Antibody recognition of TonB

The target was the energy transducer TonB from Alphaproteobacteria, possibly a single domain of it: AQQAAQASAPAAPTARRGAADGLDVSAPPGASRNYAAKVRSWLYAHKIYPRRARMRHEEGRVQVRFVIDRAGVLIEGVIIQGSGNGALDEEAAAMMRRASPFPKAPGDVPGERIEFVAPIEFILPV

Starting antibody Fv, numbered sequentially along VH and VL: VH: QVQLVQSGAEVKKPGASVKVSCKASGYISTRHKLHWVRQAPGQGLEWMGETFFGSGSTTYNEKFKGKATMTRDTSTSTAYMELSSLRSEDTAVYYCTIYNLRDRALVYWGQGTLVTVSS VL: DIVMTQTPLSLSVTPGQPASISCRSSQSLDLDSGNPYLEWYLQKPGQSPKLLIYKVSNRDSGVPDRFSGSGSGTGFTLKISRVEAEDVGVYYCFQDLLYPFTFGGGTKLEIK

Backbone model:
Amino acid sequence: AQQAAQASAPAAPTARRGAADGLDVSAPPGASRNYAAKVRSWLYAHKIYPRRARMRHEEGRVQVRFVIDRAGVLIEGVIIQGSGNGALDEEAAAMMRRASPFPKAPGDVPGERIEFVAPIEFILPV
Amino acid sequence: QVQLVQSGAEVKKPGASVKVSCKASGYISTRHKLHWVRQAPGQGLEWMGETFFGSGSTTYNEKFKGKATMTRDTSTSTAYMELSSLRSEDTAVYYCTIYNLRDRALVYWGQGTLVTVSS
Amino acid sequence: DIVMTQTPLSLSVTPGQPASISCRSSQSLDLDSGNPYLEWYLQKPGQSPKLLIYKVSNRDSGVPDRFSGSGSGTGFTLKISRVEAEDVGVYYCFQDLLYPFTFGGGTKLEIK
């Protein structure tokens, strides 16, 4: 019984290495957070609120996972949790593609592929 | 402004199902989601999942996929959570709560529904 | 999943004295420029949890100003400048940056 609980640890390959947590980058404090913040900021700068959703006052949140190489080129991007709104979900996918290439990985961030998990929020002003 | 009133306590045998209701009074907007949180006796809080009240779209904590089914009825402003194949470890208080996207917080809470699973 | 670790597990405080509760996340709760995805909830004995602080430092309506929150990155603190009898209960931190959303294990506050 105890071994079965241990066997249920997140070894499942549903997602590569980031399925159980967001930024799966083991780096010195500050350096890794700076790059992660830069990458997410870069992604968010490419967000376009879909016109139909804006006109209909539709808001939501999408959680995405994407993998880039050290040059910042998008290798894969997926929605791991949709918003329940097709237009918002389509934009989340499109903005990941538009943002490629992302800022290059600095030397203190290890790995040939760098995985990110991020929320994308669609919230209108009052 | 919003009040959440949950269905009453339930006592169930292992293997049964239970459906907890959560009726909202007051204004619910597209900026609100209804969340479910459980608390086993003497334990802390555990997030189970969320439902957009408008669309019915649901996000589950993976731990509860297959155990919980979250739905809603917009005509009665009521959300539901059904727990299937009940086991003794499902004994807990189940809370519904309203998440506000703008504030990013669980701003209104139901009174809780105790579900007891015993033979 | 983001693991939220609270310390201490319990506090026993003389009325009028300060209290401090720590919450550490297994990864940064910052997003770009600002408001980390961290809230505090209080569950008084026999009651439902209630929102205390959202976006790290914003008190919910009706929360006394003796409560304050601070922190960024992976480390967050809730302070009570002068504990009163009505503050008894279990305090939970909560992250809503990434699914699944997770609570800390709780900190029980008692009066000596």

The structures and binding effects described here, however plausible, were computed and not measured.

Round 1. The mutations were VH Ser55Asn + VL Leu97Phe. The serine had grazed TonB Gly84, while the leucine lay against TonB Pro119 and hydrogen-bonded through its backbone to Arg61. The pair was predicted to improve binding and entered the parent sequence. The asparagine now hydrogen-bonded to the Gly84 backbone, and in a shifted pose the phenylalanine kept the leucine's contacts while adding TonB Arg40. Greater reach at either position may have helped.

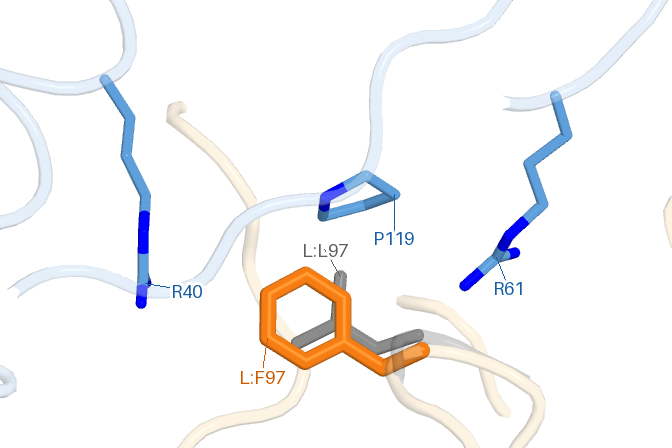
VL Leu97Phe with TonB Arg40, Arg61 and Pro119, showing the old side chain in gray, the new in orange and target residues in blue. In every panel, a dashed line is a polar contact in that particular model; the discussion ignores those that don't recur across predictions.

Round 2. In VH Thr30Arg + VH Phe52Asn + VL Ser28Asp, the threonine had hydrogen-bonded to the TonB His57 backbone, the phenylalanine had brushed TonB Glu59 and Ser83, and the serine had no lasting partner. Predicted affinity rose, and all three mutations were kept. VL Asp28 formed a salt bridge with TonB Arg33, which perhaps outweighed the lost hydrogen bond. VH Arg30 made no persistent contact in this model, and VH Asn52 only skimmed Ser83.

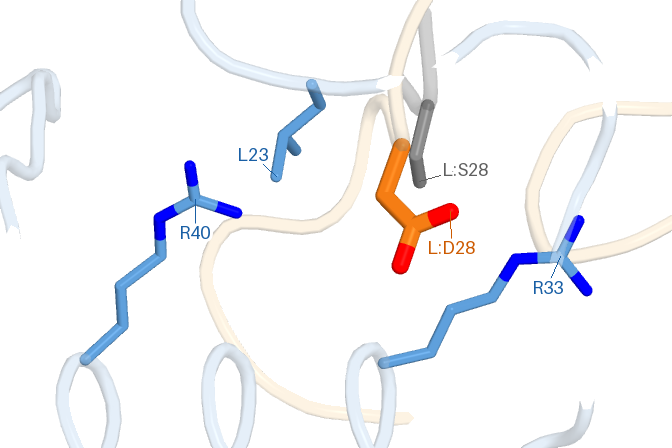
VL Ser28Asp with TonB Leu23, Arg33 and Arg40.

Round 3. VH Asn100Thr + VH Val107Ile + VL Ser33Asp replaced three residues without stable target contacts. The combination was predicted to be beneficial and was carried forward. The new residues also lacked partners, but VH Leu101 now rested against TonB Arg61, suggesting an indirect adjustment of CDR-H3.

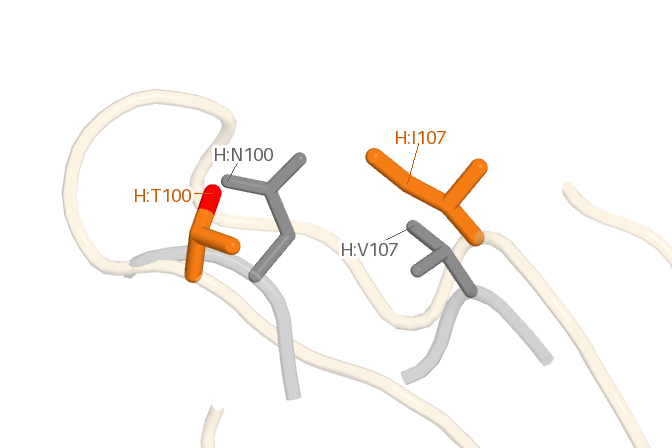
VH Asn100Thr + VH Val107Ile, with no target residue near enough to draw.

Round 4. Before VL Leu31Ile + VL Tyr37Trp + VL Phe101Arg, the leucine had touched TonB Tyr44 and Pro119, the tyrosine had hydrogen-bonded to Glu121, and the phenylalanine had leaned on Arg61. Predicted affinity fell steeply, so the parent sequence stood. The pose moved, the isoleucine lost Tyr44, the tryptophan lost the hydrogen bond, and VH Leu101 left Arg61. VL Arg101 also brought a positive charge close to that target arginine. Repulsion and lost contacts probably outweighed new salt bridges from VH Arg104 to TonB Glu121 and VL Asp30 to TonB Arg33.

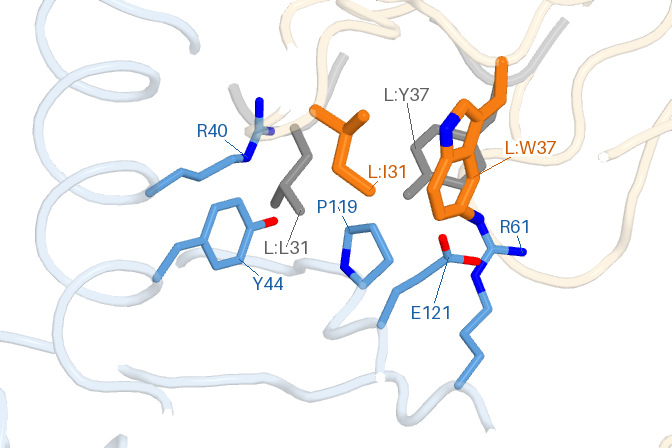
VL Leu31Ile + VL Tyr37Trp with TonB Arg40, Tyr44, Arg61, Pro119 and Glu121.

Round 5. VH Asn55Ser + VL Asp28Ser + VL Pro36Lys replaced the asparagine bonded to TonB Gly84, an aspartate by now only grazing TonB Arg33 and Arg40, and a proline without a partner. The set was predicted to impair binding and was dropped. Neither VH Ser55 nor VL Lys36 engaged the target, and VL Ser28 merely brushed Arg33. Losing the Gly84 bond and that between VL Tyr37 and TonB Glu121 was a likely cause, despite new contacts from VH Arg104 and VL Gln27.

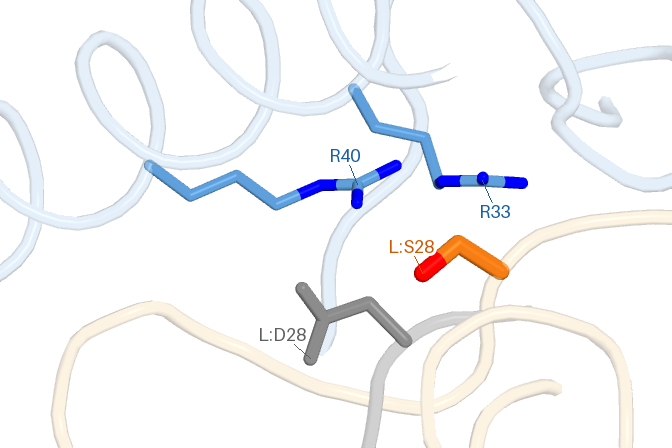
VL Asp28Ser with TonB Arg33 and Arg40.

Round 6. VL Asp60Ala altered a CDR-L2 residue with no sustained target contact. It was predicted to be neutral and was not retained. Although the pose shifted, the alanine also stayed unengaged, so this charge apparently mattered little.

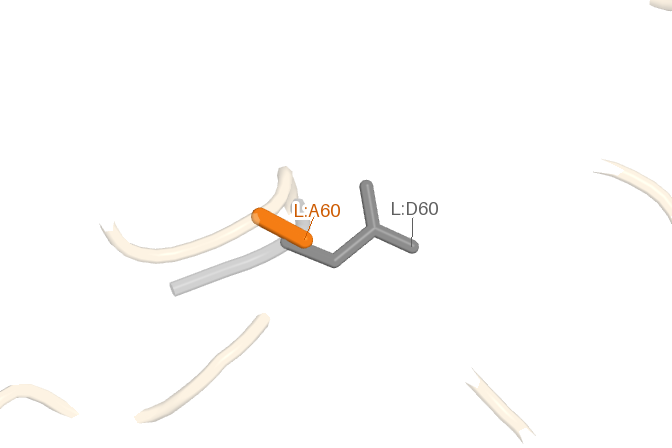
VL Asp60Ala, with no target residue near enough to draw.

Round 7. Next came VH Arg30Thr + VL Gln27Arg + VL Asp28Glu. In the parent's model, VH Arg30 had hydrogen-bonded to the TonB Arg56 backbone, the glutamine had no partner, and the aspartate skimmed TonB Arg33 and Arg40. Predicted affinity hardly moved, leaving the parent sequence in place. The new residues lightly touched TonB His57, Ala20 and Arg33, respectively. In the altered pose, a hydrogen bond from VL Asp32 to TonB Ser41 may have offset the one lost.

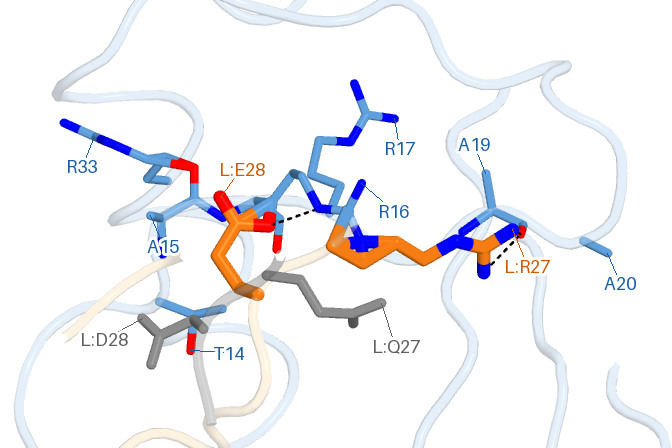
VL Gln27Arg + VL Asp28Glu with TonB Arg16, Arg17, Ala20 and Arg33 among the residues drawn.

Round 8. Of the residues replaced in VH Asn52Tyr + VL Gly34Asp + VL Val56Ala, only the asparagine had met the target, faintly, at Ser83. The mutations were predicted to be tolerated without benefit and were not kept. The tyrosine hydrogen-bonded to the TonB Glu59 backbone, but the pose changed and VL Asp96 lost its backbone bond to TonB Arg61, possibly an even trade.

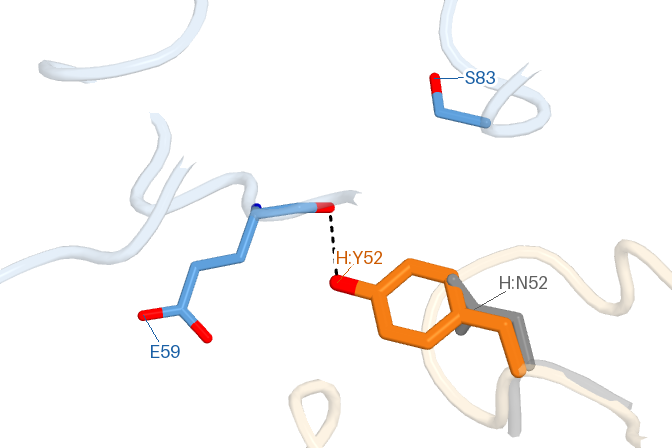
VH Asn52Tyr with TonB Glu59 and Ser83.

Round 9. VL Leu98Tyr changed a CDR-L3 leucine nestled against the TonB strand residues Gln63, Val117 and Ala118. This mutation alone was predicted to be severely damaging and was rejected. The complex could not be modelled reliably, leaving the new contacts unknown. A longer, rigid ring with a hydroxyl may have fitted poorly on this largely nonpolar patch.

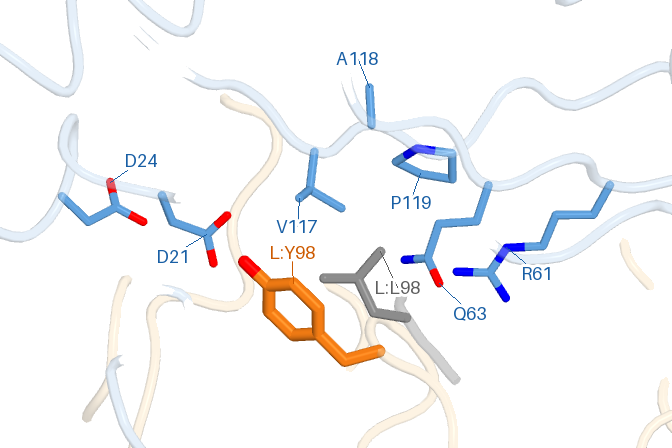
VL Leu98Tyr with TonB residues including Gln63, Val117 and Ala118.

Round 10. In VH Thr59Asp + VL Leu31Ile, the threonine had touched and hydrogen-bonded to TonB Gln81, and the leucine had rested on TonB Tyr44 and Pro119. The pair was predicted to be strongly deleterious and was discarded. Those contacts all survived, and VL Asp32 added one with TonB Ala37, so the contacts did not explain the result. The loss in round 4 also cast suspicion on the β-branched isoleucine, but it was never tested alone.

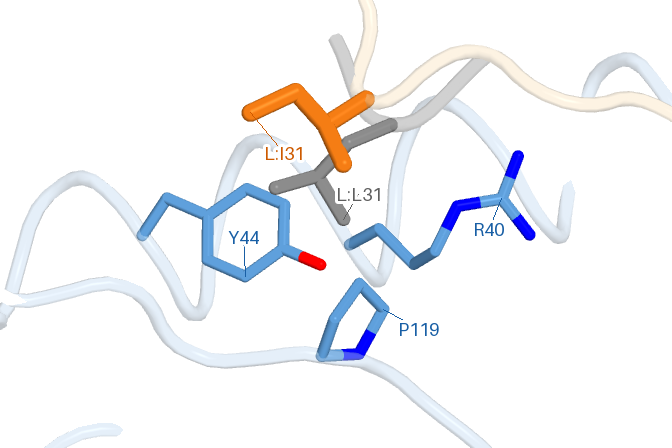
VL Leu31Ile with TonB Arg40, Tyr44 and Pro119.

Round 11. VL Asp28Glu + VL Tyr99Gly replaced the aspartate near TonB Arg33 and Arg40 and a tyrosine lying across TonB Arg61, Gln63 and Gln81. Predicted affinity fell sharply, and the parent sequence was retained. The glutamate formed a salt bridge with Arg33, while the glycine kept only the backbone hydrogen bond to Gln63. Because the glutamate had been tolerated in round 7, the missing ring or glycine's flexibility was the likelier cause.

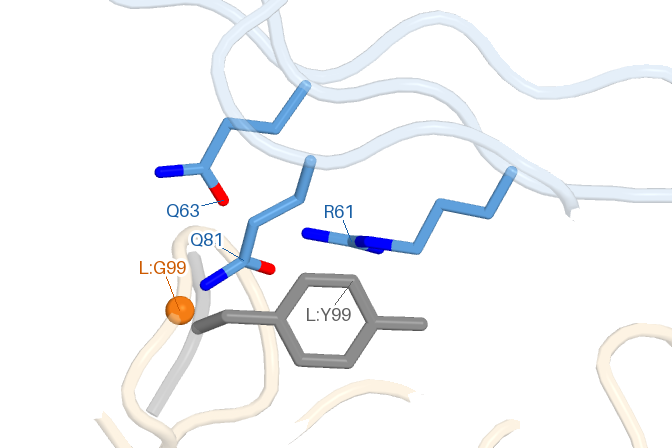
VL Tyr99Gly with TonB Arg61, Gln63 and Gln81.

Round 12. Before VH Asn55Ser + VL Asp96His + VL Phe97Leu, the asparagine had bonded to TonB Gly84, both VL backbones had bonded to TonB Arg61, and the phenylalanine had touched TonB Arg40 and Pro119. The combination was predicted to impair binding greatly and was set aside. In a shifted pose, the Arg61 and Pro119 contacts persisted and VH Arg104 paired with TonB Glu121, but the Gly84 and Arg40 contacts vanished. Undoing round 1 probably contributed, although the histidine's share was unknown.

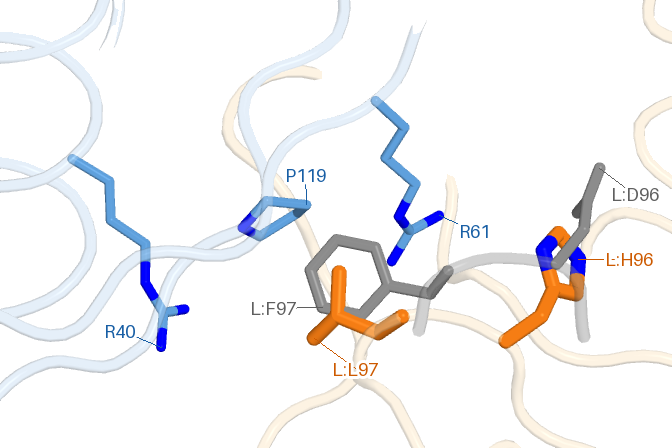
VL Asp96His + VL Phe97Leu with TonB Arg40, Arg61 and Pro119.

Round 13. VH Arg104Tyr + VL Phe97Gln + VL Tyr99Gln exchanged an arginine grazing TonB Glu121, the ring against TonB Arg40 and Pro119, and the ring across TonB Arg61, Gln63 and Gln81. Predicted to be highly damaging, the set was not adopted. No dependable pose emerged, but flexible, polar glutamines were plausibly poor substitutes for broad aromatic surfaces.

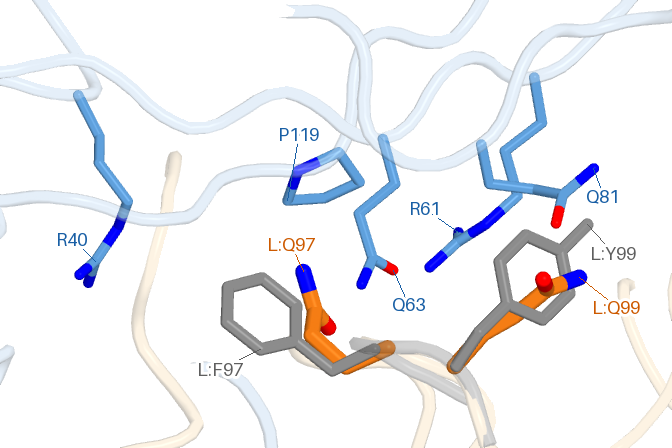
VL Phe97Gln + VL Tyr99Gln overlaid on the parent's pose, with TonB Arg40, Arg61, Gln63, Gln81 and Pro119.

Round 14. VH Lys33His changed a CDR-H1 residue lacking a regular target partner. It was predicted to be advantageous and joined the parent sequence. The histidine made no lasting contact either, but VH Asn55 gained a hydrogen bond to the TonB Ser83 backbone, while VL Asp96 lost its bond to TonB Arg61. The benefit was presumably indirect, perhaps through loop shape or reduced positive charge.

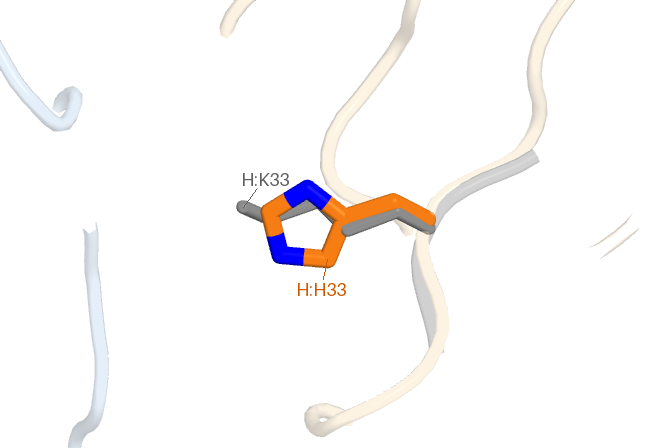
VH Lys33His, with no target residue near enough to draw.

Round 15. In VH Asn55His + VH Arg102Phe, the asparagine had bonded to the TonB backbone at Ser83 and Gly84, while the arginine had lain along TonB Ile123 and Val126 and bonded to the Leu124 backbone. Predicted affinity fell far below that of the parent sequence, which was kept. The histidine still touched Gly84 and the phenylalanine Val126, but neither preserved the hydrogen bonds. A new bond from VH Arg31 to Leu124 apparently could not compensate.

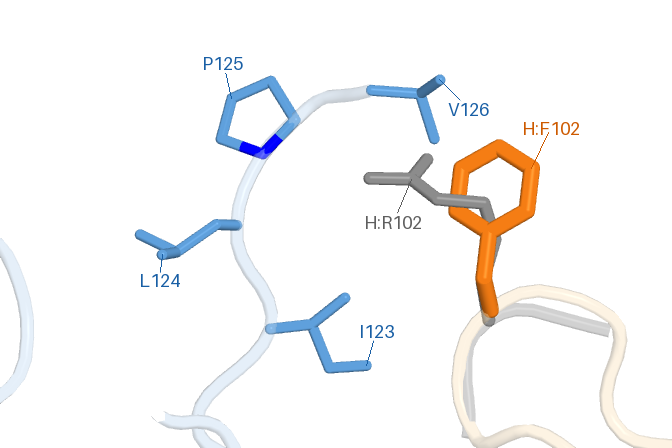
VH Arg102Phe with TonB Ile123, Leu124, Pro125 and Val126.

The best design combined the mutations of rounds 1, 2, 3 and 14. Its interface was modelled with confidence, and it was predicted to bind far better than the starting antibody.

Final sequence: VH: QVQLVQSGAEVKKPGASVKVSCKASGYISRRHHLHWVRQAPGQGLEWMGETNFGNGSTTYNEKFKGKATMTRDTSTSTAYMELSSLRSEDTAVYYCTIYTLRDRALIYWGQGTLVTVSS VL: DIVMTQTPLSLSVTPGQPASISCRSSQDLDLDDGNPYLEWYLQKPGQSPKLLIYKVSNRDSGVPDRFSGSGSGTGFTLKISRVEAEDVGVYYCFQDFLYPFTFGGGTKLEIK

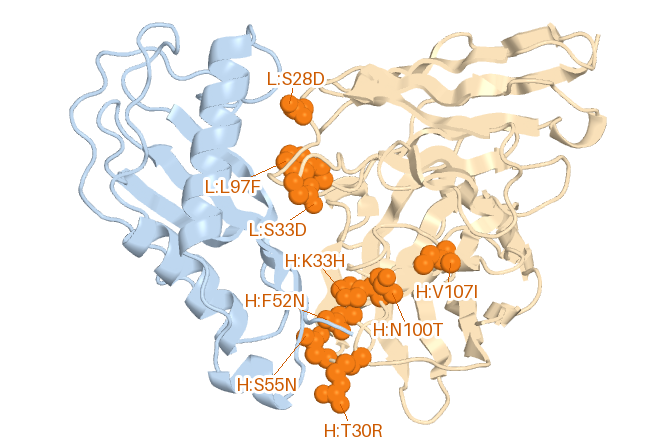
The final complex, with TonB in pale blue, the antibody in pale orange and side chains differing from the start as orange spheres.

The predictions favored a nonpolar and aromatic CDR-L3 surface against the TonB strands: VL Phe97 on Pro119, VL Leu98 on Val117 and Ala118, VL Tyr99 across Arg61, Gln63 and Gln81, and VL Phe101 on Arg61. In CDR-L1, the favored arrangement placed VL Leu31 against TonB Tyr44 and Pro119, the VL Tyr37 hydroxyl toward TonB Glu121, and an acid at VL 28 near TonB Arg33. From VH, the models preferred hydrogen-bonding side chains, with Asn55 and Arg102 meeting the target's loop backbone, Thr59 meeting TonB Gln81, and Arg31 pairing with TonB Glu59. Histidine was preferred to lysine at VH 33.

The predictions disfavored tyrosine at VL 98. With less certainty, because these mutations came in combinations, they also argued against removing the CDR-L3 rings, placing a positive charge beside TonB Arg61, using isoleucine at VL 31, or giving up the hydrogen bonds of VH Asn55 and VH Arg102.